Biochemist: Which surface does this minibinder cover on the calponin-homology domain of the Arabidopsis thaliana kinesin-like protein KIN-14H?

The target sequence is: DLRRYEAARWVRNTLGVVGGRDLPADPSEEDFRIALRSGILLCNVLNRVKPGAVPKVVEAPNDPLVNQDGAALSAFQYFENLRNFLVFVEEMGIPTFEVSDFEKGGKSARIVECVLALKSYRE

The starting binder, 63 residues long, is: MSRLERRFVDLLAVAKSRLLDYLARNPGPGNRRRVEEAIAHLERRHPEIAAEVRARERRRARQ

Backbone model:
């Protein structure tokens, strides 16, 4: 829907060619969730809004389990990045999401609104 | 427990589940060791969250 596309485009524009390439410009709900569930893009845009918010974003690859279906790296990135993201955005008082939003069958709407709130905060 | 803390417990539970699901799909002693080490690493970094996950697991096992 249009707000999801707005959020995705803002993330891509904010992070640039290298940082934003993993997120399609007009993503489906599933593509949006998959691209964001590692927390990397979320933490990186947060750091552009508030430099230093997440001092160390967990990115690939330090763990040889990393590219086996992505499960092991995804689990570590998922936990560390999203936990650190939520700590900071909760303090900012912007809308957040539930863990279930990233899981199979989850909806993107609360994640989209969180991202758009970050966009508005910067602007 | 705060809403934020509940989300951390949910996150760790899902992270552990993903690692165990990976091991189930990719069995072997090397992968078992690495998955067990990854879980242990997460739990050592976040001991209070890990304790709540284990308490949740124990409650569900008794049902």
């Amino acid at each position: 829907d249009l707000r999801r596309y707005e959020a995705a485009r803002w993330v891509r524009n904010t992070l640039g060619v290298v940082g934003g390439r993993d997120l399609p410009a007009d993503p489906s709900e599933e593509d949006f969730r998959i691209a964001l569930r590692s927390g990397i893009l979320l933490c990186n845009v947060l750091n552009r809004v508030k430099p230093g918010a997440v001092p160390k974003v967990v990115e690939a690859p330090n763990d040889p389990l990393v590219n086996q279906d992505g499960a092991a790296l995804s689990a570590f990135q998922y936990f560390e990045n999203l936990r650190n993201f939520l700590v900071f955005v909760e303090e900012m008082g912007i809308p957040t999401f539930e863990v279930s939003d990233f899981e199979k069958g989850g909806k993107s709407a609360r994640i989209v609104e969180c991202v758009l709130a970050l966009k508005s905060y910067r602007e | 427990m705060s809403r934020l803390e509940r989300r951390f417990v949910d996150l760790l539970a899902v992270a552990k589940s993903r690692l165990l699901d990976y091991l189930a799909r990719n069995p072997g002693p090397g992968n078992r060791r690495r998955v067990e080490e990854a879980i242990a690493h997460l739990e050592r970094r976040h001991p209070e969250i890990a304790a709540e996950v284990r308490a949740r697991e124990r409650r569900r096992a008794r049902q």

Structural biologist: It covers a mostly helical face, with a hydrophobic stretch around target Phe76, Tyr78, Phe79 and Leu86, bordered by Glu80, Glu90, Glu98 and Glu103. The binder lays its first helix along this face, while its second helix and a loop reach target Phe76, Phe79 and Glu80. All structures and outcomes here are computed predictions, not laboratory measurements.

Biochemist: What happens with Arg7→Asp in the binder's first helix?

Structural biologist: Predicted binding is far weaker than for the start. Arg7 forms a salt bridge with target Glu90 and hydrogen bonds to Thr96 and the backbone of Phe97. Aspartate is short, cannot donate those bonds and would probably repel the nearby acids, though the variant has no reliable placement to inspect.

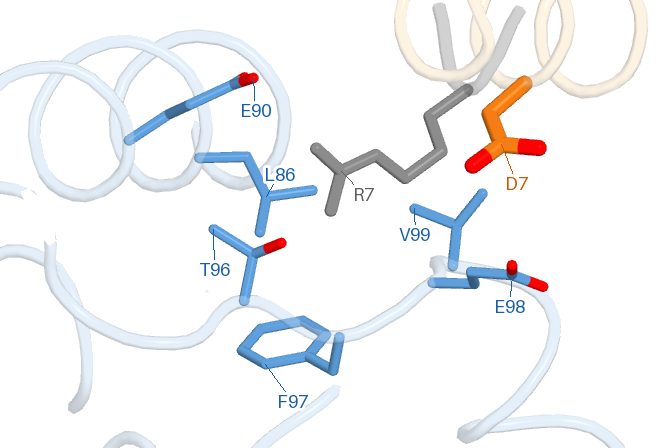
Binder Arg7→Asp, with the old side chain in gray, the new one in orange and target residues, including Glu90, Thr96 and Phe97, in blue. In every panel, a dashed line is a polar contact in that particular model; a bond that most other predictions lack is treated as absent in the text.

Biochemist: And Val14→Trp, further along that helix?

Structural biologist: It is far inferior by the score. Val14 rests against target Tyr78 and Glu103. With tryptophan, the binder's position becomes uncertain, perhaps because the large ring cannot fit there.

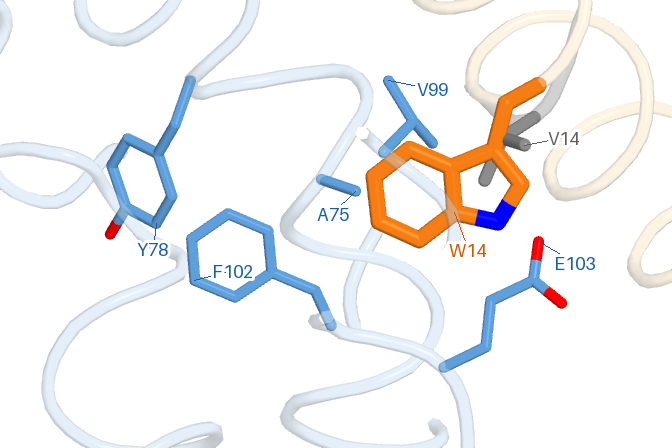
Binder Val14→Trp beside target Tyr78, Val99 and Glu103.

Biochemist: How does Arg34→Glu fare in the second helix?

Structural biologist: It outperforms the start in silico and becomes the best design so far. Arg34 has no consistent partner on the target, and glutamate only grazes target Asn67. Elsewhere, binder Arg7 gains contact with target Leu86, binder Arg45 with target Phe76, and binder Leu19 trades target Ala72 for Ala71. The benefit may be indirect, since the local contact explains little.

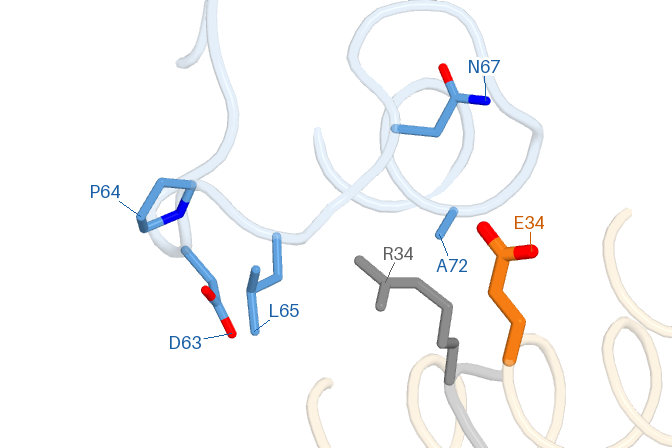
Binder Arg34→Glu with target Leu65, Asn67 and Ala72.

Biochemist: With Glu34 carried forward, what does Phe8→Trp do?

Structural biologist: It makes predicted binding much weaker. Phe8, on the first helix, lies against target Arg83 and Val87. Tryptophan is also aromatic, but yields no dependable arrangement of the complex, suggesting that ring size or shape matters.

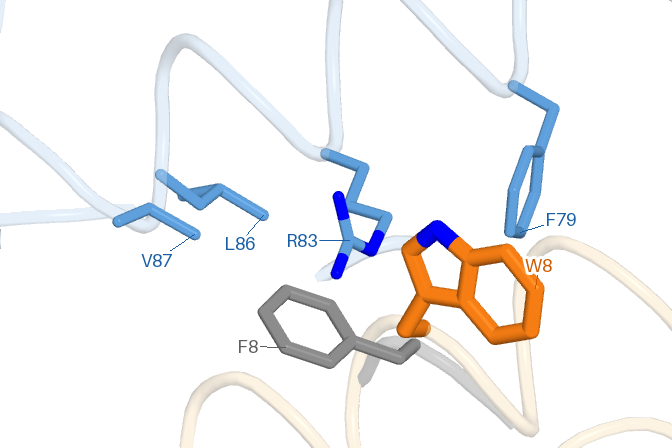
Binder Phe8→Trp, overlaid on the earlier design's pose, with target Arg83 and Val87.

Biochemist: What about Ala15→Val in the same helix?

Structural biologist: That underperforms in silico by a wide margin. In the best design so far, Ala15 touches target Tyr78. The valine variant cannot be placed with confidence; its branched side chain may crowd a spot suited to a methyl group.

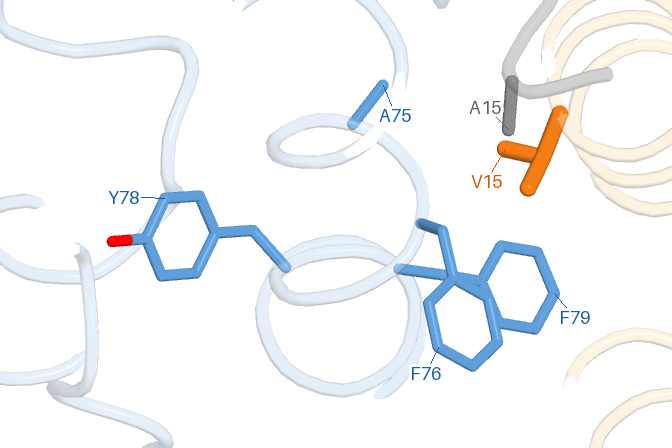
Binder Ala15→Val among target Ala75, Tyr78 and Phe79.

Biochemist: How does Leu4→Lys compare, near the binder's amino terminus?

Structural biologist: By the score, it is greatly inferior. Leu4 contacts target Leu86 and Glu90, whereas lysine keeps only Glu90, without forming a salt bridge. Binder Arg3 and Arg6 also lose their salt bridges to target Glu98. Leucine's hydrophobic fit may help seat this end of the helix.

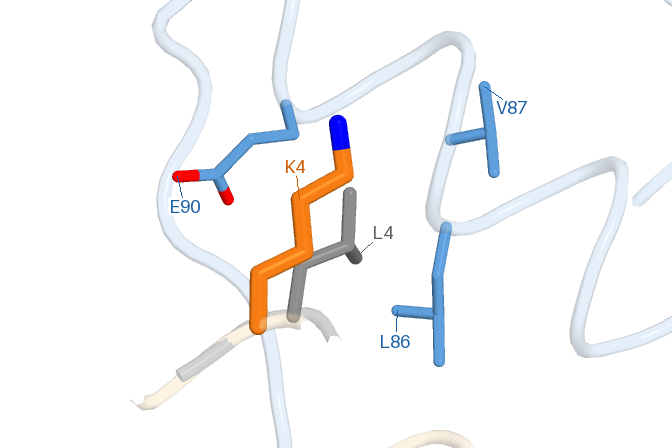
Binder Leu4→Lys near target Leu86, Val87 and Glu90.

Biochemist: What comes of Ala15→Asp?

Structural biologist: Much weaker predicted binding, with no trustworthy model of the complex. A carboxylate replaces the methyl group beside target Tyr78, and burying a charge is usually costly. Taken with valine, this suggests that the position needs a very small side chain.

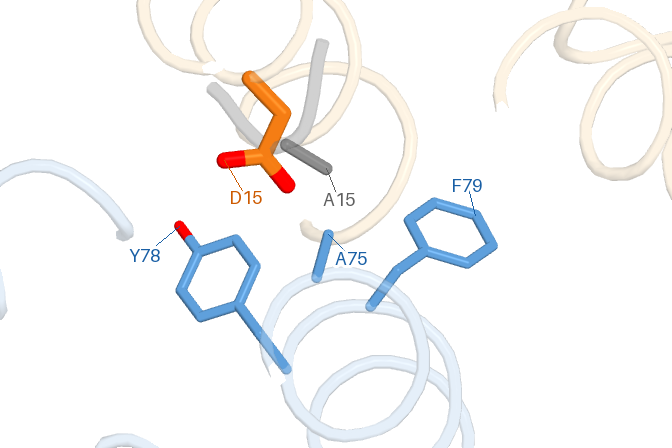
Binder Ala15→Asp, superimposed on the earlier design's pose, with target Ala75, Tyr78 and Phe79.

Biochemist: And the trial with Leu4→Phe?

Structural biologist: It underperforms heavily in silico. Phenylalanine keeps target Leu86 and Glu90 and adds Val87. However, binder Arg7 loses its packing against target Leu86 and Val99, and binder Arg6 loses its salt bridge. The ring may disturb its neighbours, so hydrophobicity without leucine's shape seems insufficient.

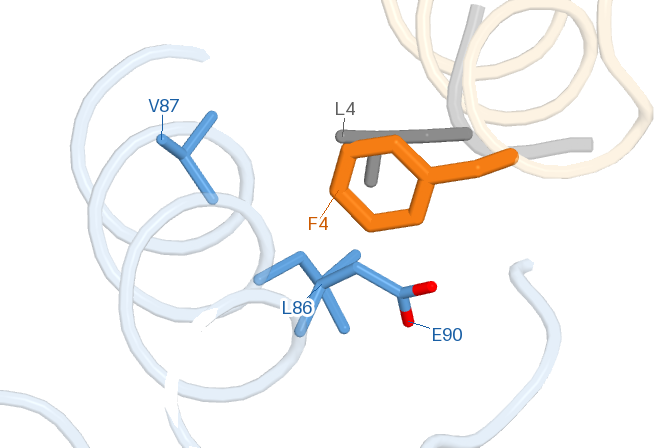
Binder Leu4→Phe with target Leu86, Val87 and Glu90.

Biochemist: In the binder's loop, what is the effect of His46→Tyr?

Structural biologist: The variant is far inferior by the score. Both side chains lie against target Phe79, Glu80 and Arg83 and hydrogen bond to Glu80, so the local contacts don't explain it. Binder Arg45 loses target Phe76, and binder Arg7 exchanges some packing for a salt bridge to target Glu98, possibly because the larger ring shifts the binder.

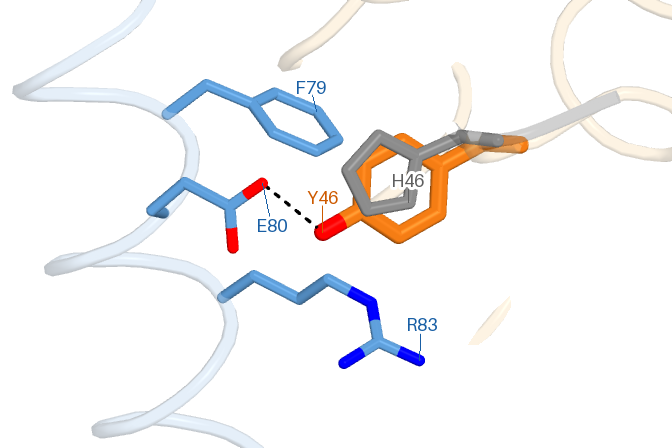
Binder His46→Tyr beside target Phe79, Glu80 and Arg83.

Biochemist: Back on the first helix, how does Arg7→His do?

Structural biologist: Binding is predicted to be much weaker. Histidine retains contact with target Leu86 and the hydrogen bond to the Phe97 backbone, but loses the Glu90 salt bridge, the Thr96 hydrogen bond and the packing against Glu98 and Val99. Shorter and mostly neutral, it probably cannot span this acidic site.

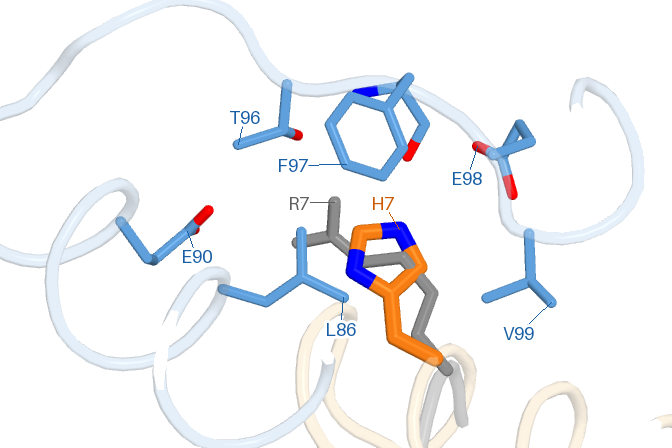
Binder Arg7→His with target Leu86, Glu90, Thr96 and Phe97.

Biochemist: What about His46→Leu?

Structural biologist: In silico, it underperforms severely, and the binder finds no convincing position. Leucine cannot supply histidine's hydrogen bond to target Glu80. Since tyrosine keeps that bond and also does poorly, this loop position may need both compactness and polarity.

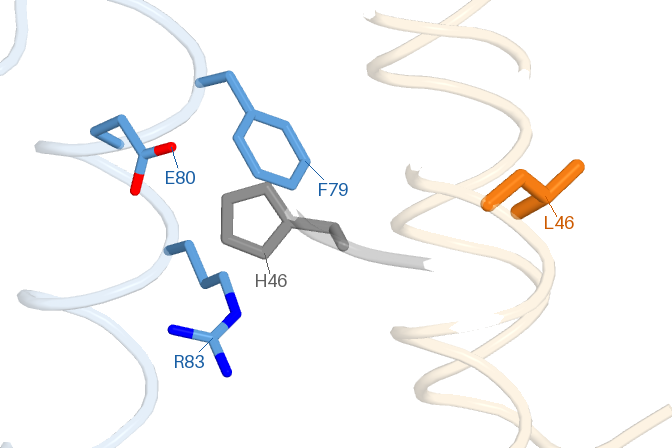
Binder His46→Leu, laid over the earlier design's pose, with target Phe79, Glu80 and Arg83.

Biochemist: Where does Tyr22→Asp stand, late in the first helix?

Structural biologist: It is superior by the score, so Asp22 joins Glu34 in the best design so far. Tyrosine and aspartate both touch target Ala71, leaving the gain unexplained by contacts. The aromatic ring appears dispensable here.

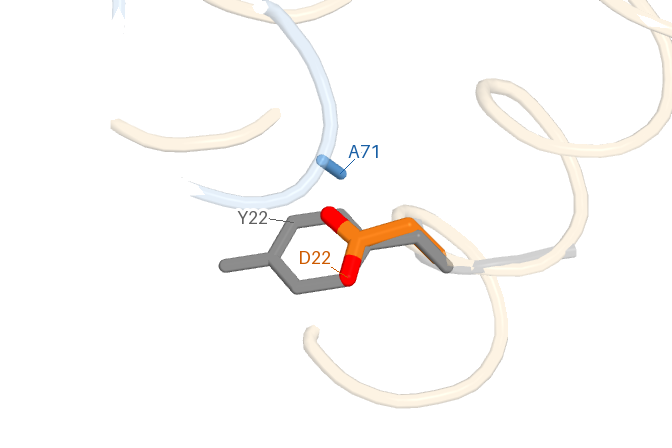
Binder Tyr22→Asp next to target Ala71.

Biochemist: On that background, what does Arg7→Lys give?

Structural biologist: Predicted binding is about the same, and arginine stays. Lysine preserves the hydrogen bonds to target Thr96 and the Phe97 backbone, along with the Leu86 contact. It loses target Val99 and forms its salt bridge with Glu98 instead of Glu90. A long, positive hydrogen bond donor seems to be what counts.

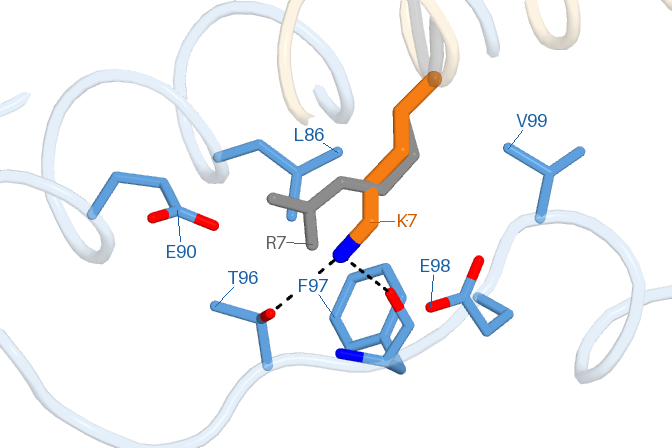
Binder Arg7→Lys among target Glu90, Thr96, Phe97 and Glu98.

Biochemist: And the replacement Arg3→Pro?

Structural biologist: It is inferior by the score. Arg3, early in the first helix, pairs with target Glu98, while proline makes no lasting contact. Losing that attraction is a plausible cause, though proline could also alter the start of the helix.

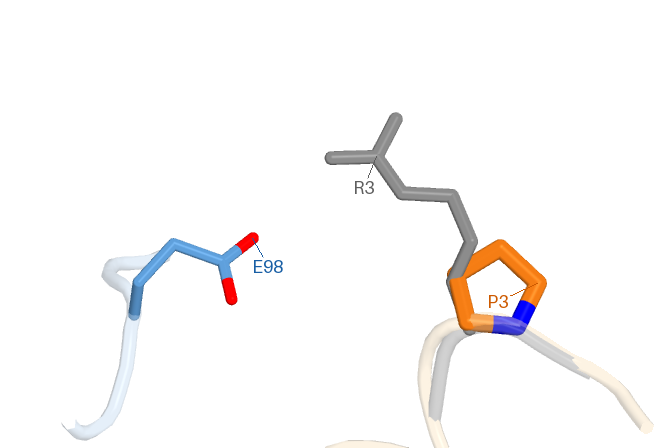
Binder Arg3→Pro with target Glu98.

Biochemist: How does Val14→Ala turn out?

Structural biologist: Predicted binding is far weaker. Alanine still touches target Tyr78 but no longer reaches Glu103. Binder Ala15 also loses target Tyr78, and binder Arg7 loses target Val99, while binder Asp10 comes close to the like charge of target Glu98. A methyl group probably underfills the space that valine occupies.

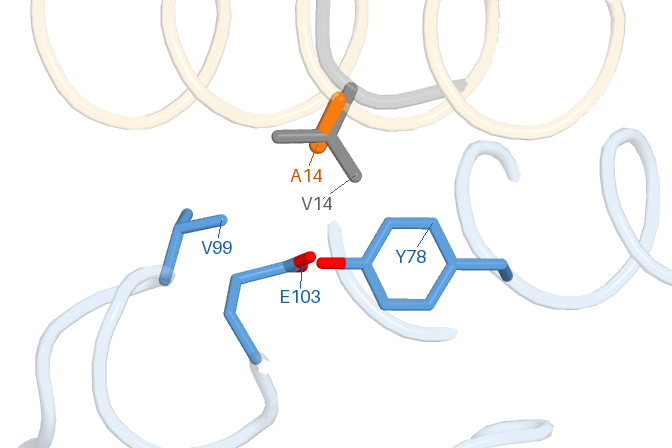
Binder Val14→Ala near target Tyr78, Val99 and Glu103.

Biochemist: What happens with Leu19→Ile, also in the first helix?

Structural biologist: It greatly underperforms the best design so far in silico. Leucine reaches target Ala71 and Ala75, but isoleucine only Ala75. Binder Ala15 switches from target Tyr78 to Ala75, and binder Ala38 loses target Ala72. The two side chains are isomers, so branching nearer the backbone presumably fits this alanine-rich patch less well.

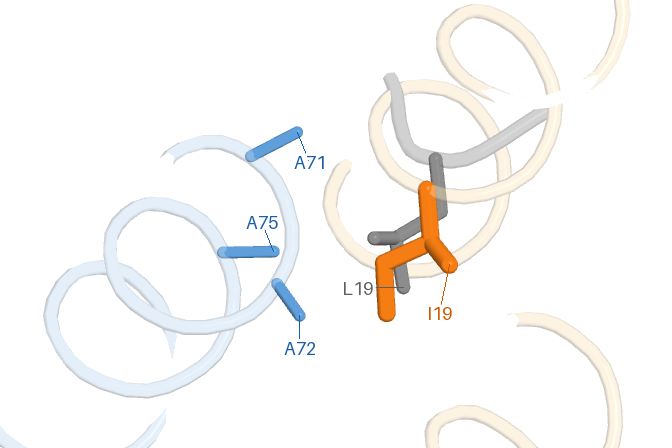
Binder Leu19→Ile beside target Ala71, Ala72 and Ala75.

Biochemist: What is the result for Arg7→Glu?

Structural biologist: It is far inferior by the score. Glutamate makes a hydrogen bond to the backbone of target Val99, but gives up arginine's links to Glu90, Thr96 and Phe97 and puts a negative charge beside Glu98. As with aspartate, the charge appears mismatched to the site.

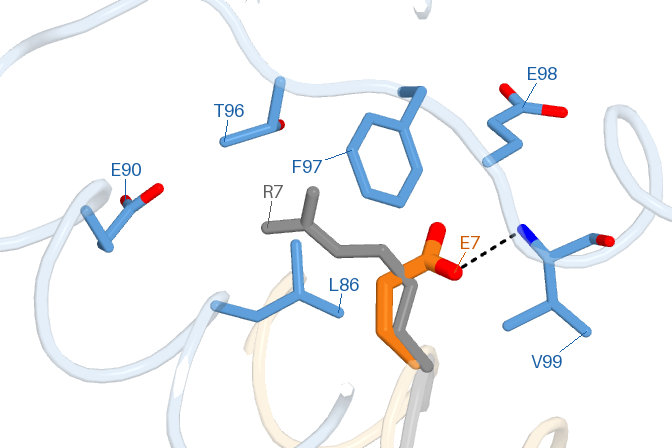
Binder Arg7→Glu with target Glu90, Glu98 and Val99.

Biochemist: And Val14→Phe?

Structural biologist: Here predicted binding is much weaker. The ring keeps target Tyr78 and Glu103 and adds Val99 and Ser100. Yet binder Arg7 loses target Val99 while gaining a salt bridge to Glu98, and binder Asp10 approaches that same acid. Alongside alanine and tryptophan, this points to a space sized for valine, where extra contacts need not mean a better fit.

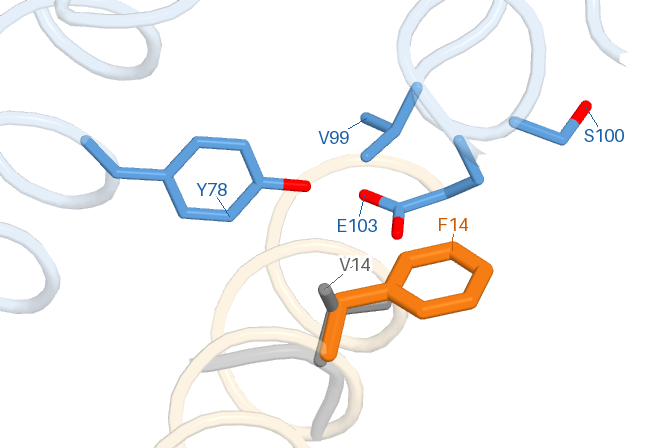
Binder Val14→Phe among target Tyr78, Val99, Ser100 and Glu103.

Biochemist: How does Arg18→Met fare, one turn along the helix?

Structural biologist: It outperforms the best design so far in silico and is kept. Arg18 touches target Tyr78 and forms a salt bridge with Glu103, but also sits against the positive Arg37. Methionine instead nestles against target Ser74, Ala75 and Tyr78. Relief from repulsion and the new packing may outweigh losing both the salt bridge and binder Ala15's contact with target Tyr78.

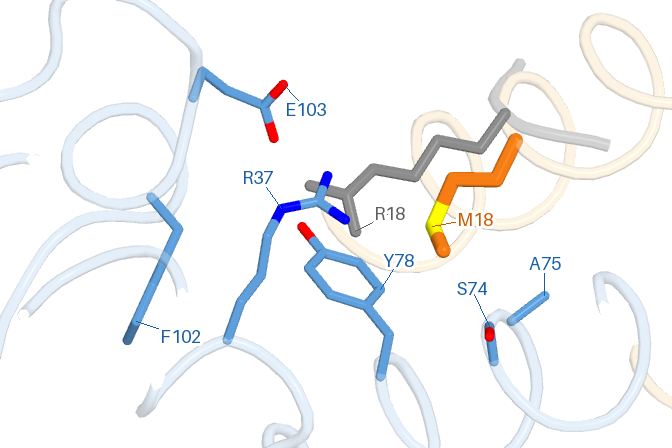
Binder Arg18→Met with target Arg37, Ser74, Ala75, Tyr78 and Glu103.

Biochemist: Which design is best overall?

Structural biologist: The one carrying Arg34→Glu, Tyr22→Asp and Arg18→Met. It is far superior to the start by the score, and its interface is predicted with confidence.

Its sequence is: MSRLERRFVDLLAVAKSMLLDDLARNPGPGNRREVEEAIAHLERRHPEIAAEVRARERRRARQ

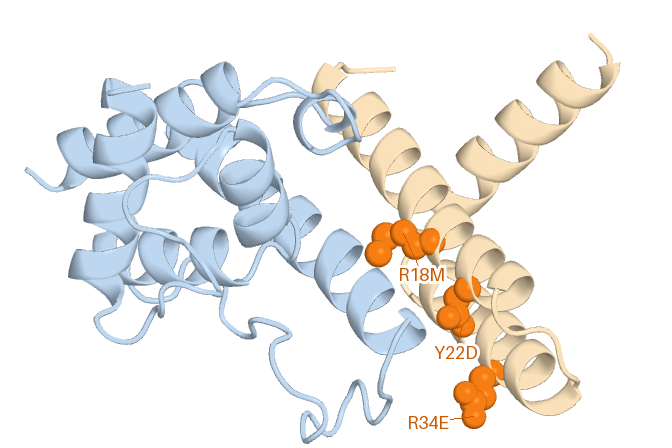
The whole final complex, with the target in pale blue, the binder in pale orange and side chains that differ from the start as orange spheres.

Biochemist: So what does this target want from a binder?

Structural biologist: The predictions favor a closely fitted hydrophobic face on the first helix, made of binder Leu4, Phe8, Val14, a small Ala15 and Leu19. Binder Leu11, Leu12, His41 and Leu42 cover the target's aromatic residues, and binder Arg45 pairs with target Glu80, though no trial tests those positions.

Around that face, they favor arginine or lysine at binder position 7 to reach target Thr96, Phe97 and a nearby glutamate, arginine at position 3 for target Glu98, and histidine at position 46 for target Glu80. Methionine is preferred to arginine at binder position 18, near target Arg37. Acidic residues are favored at binder positions 22 and 34, for less clear reasons.

They argue against an acid or histidine at binder position 7, proline at 3, extra bulk at 8 or 15, and a smaller or much larger residue at 14. Lysine or phenylalanine at 4, isoleucine at 19, and tyrosine or leucine at 46 are also disfavored. On this surface, side chain shape appears to matter as much as chemical class.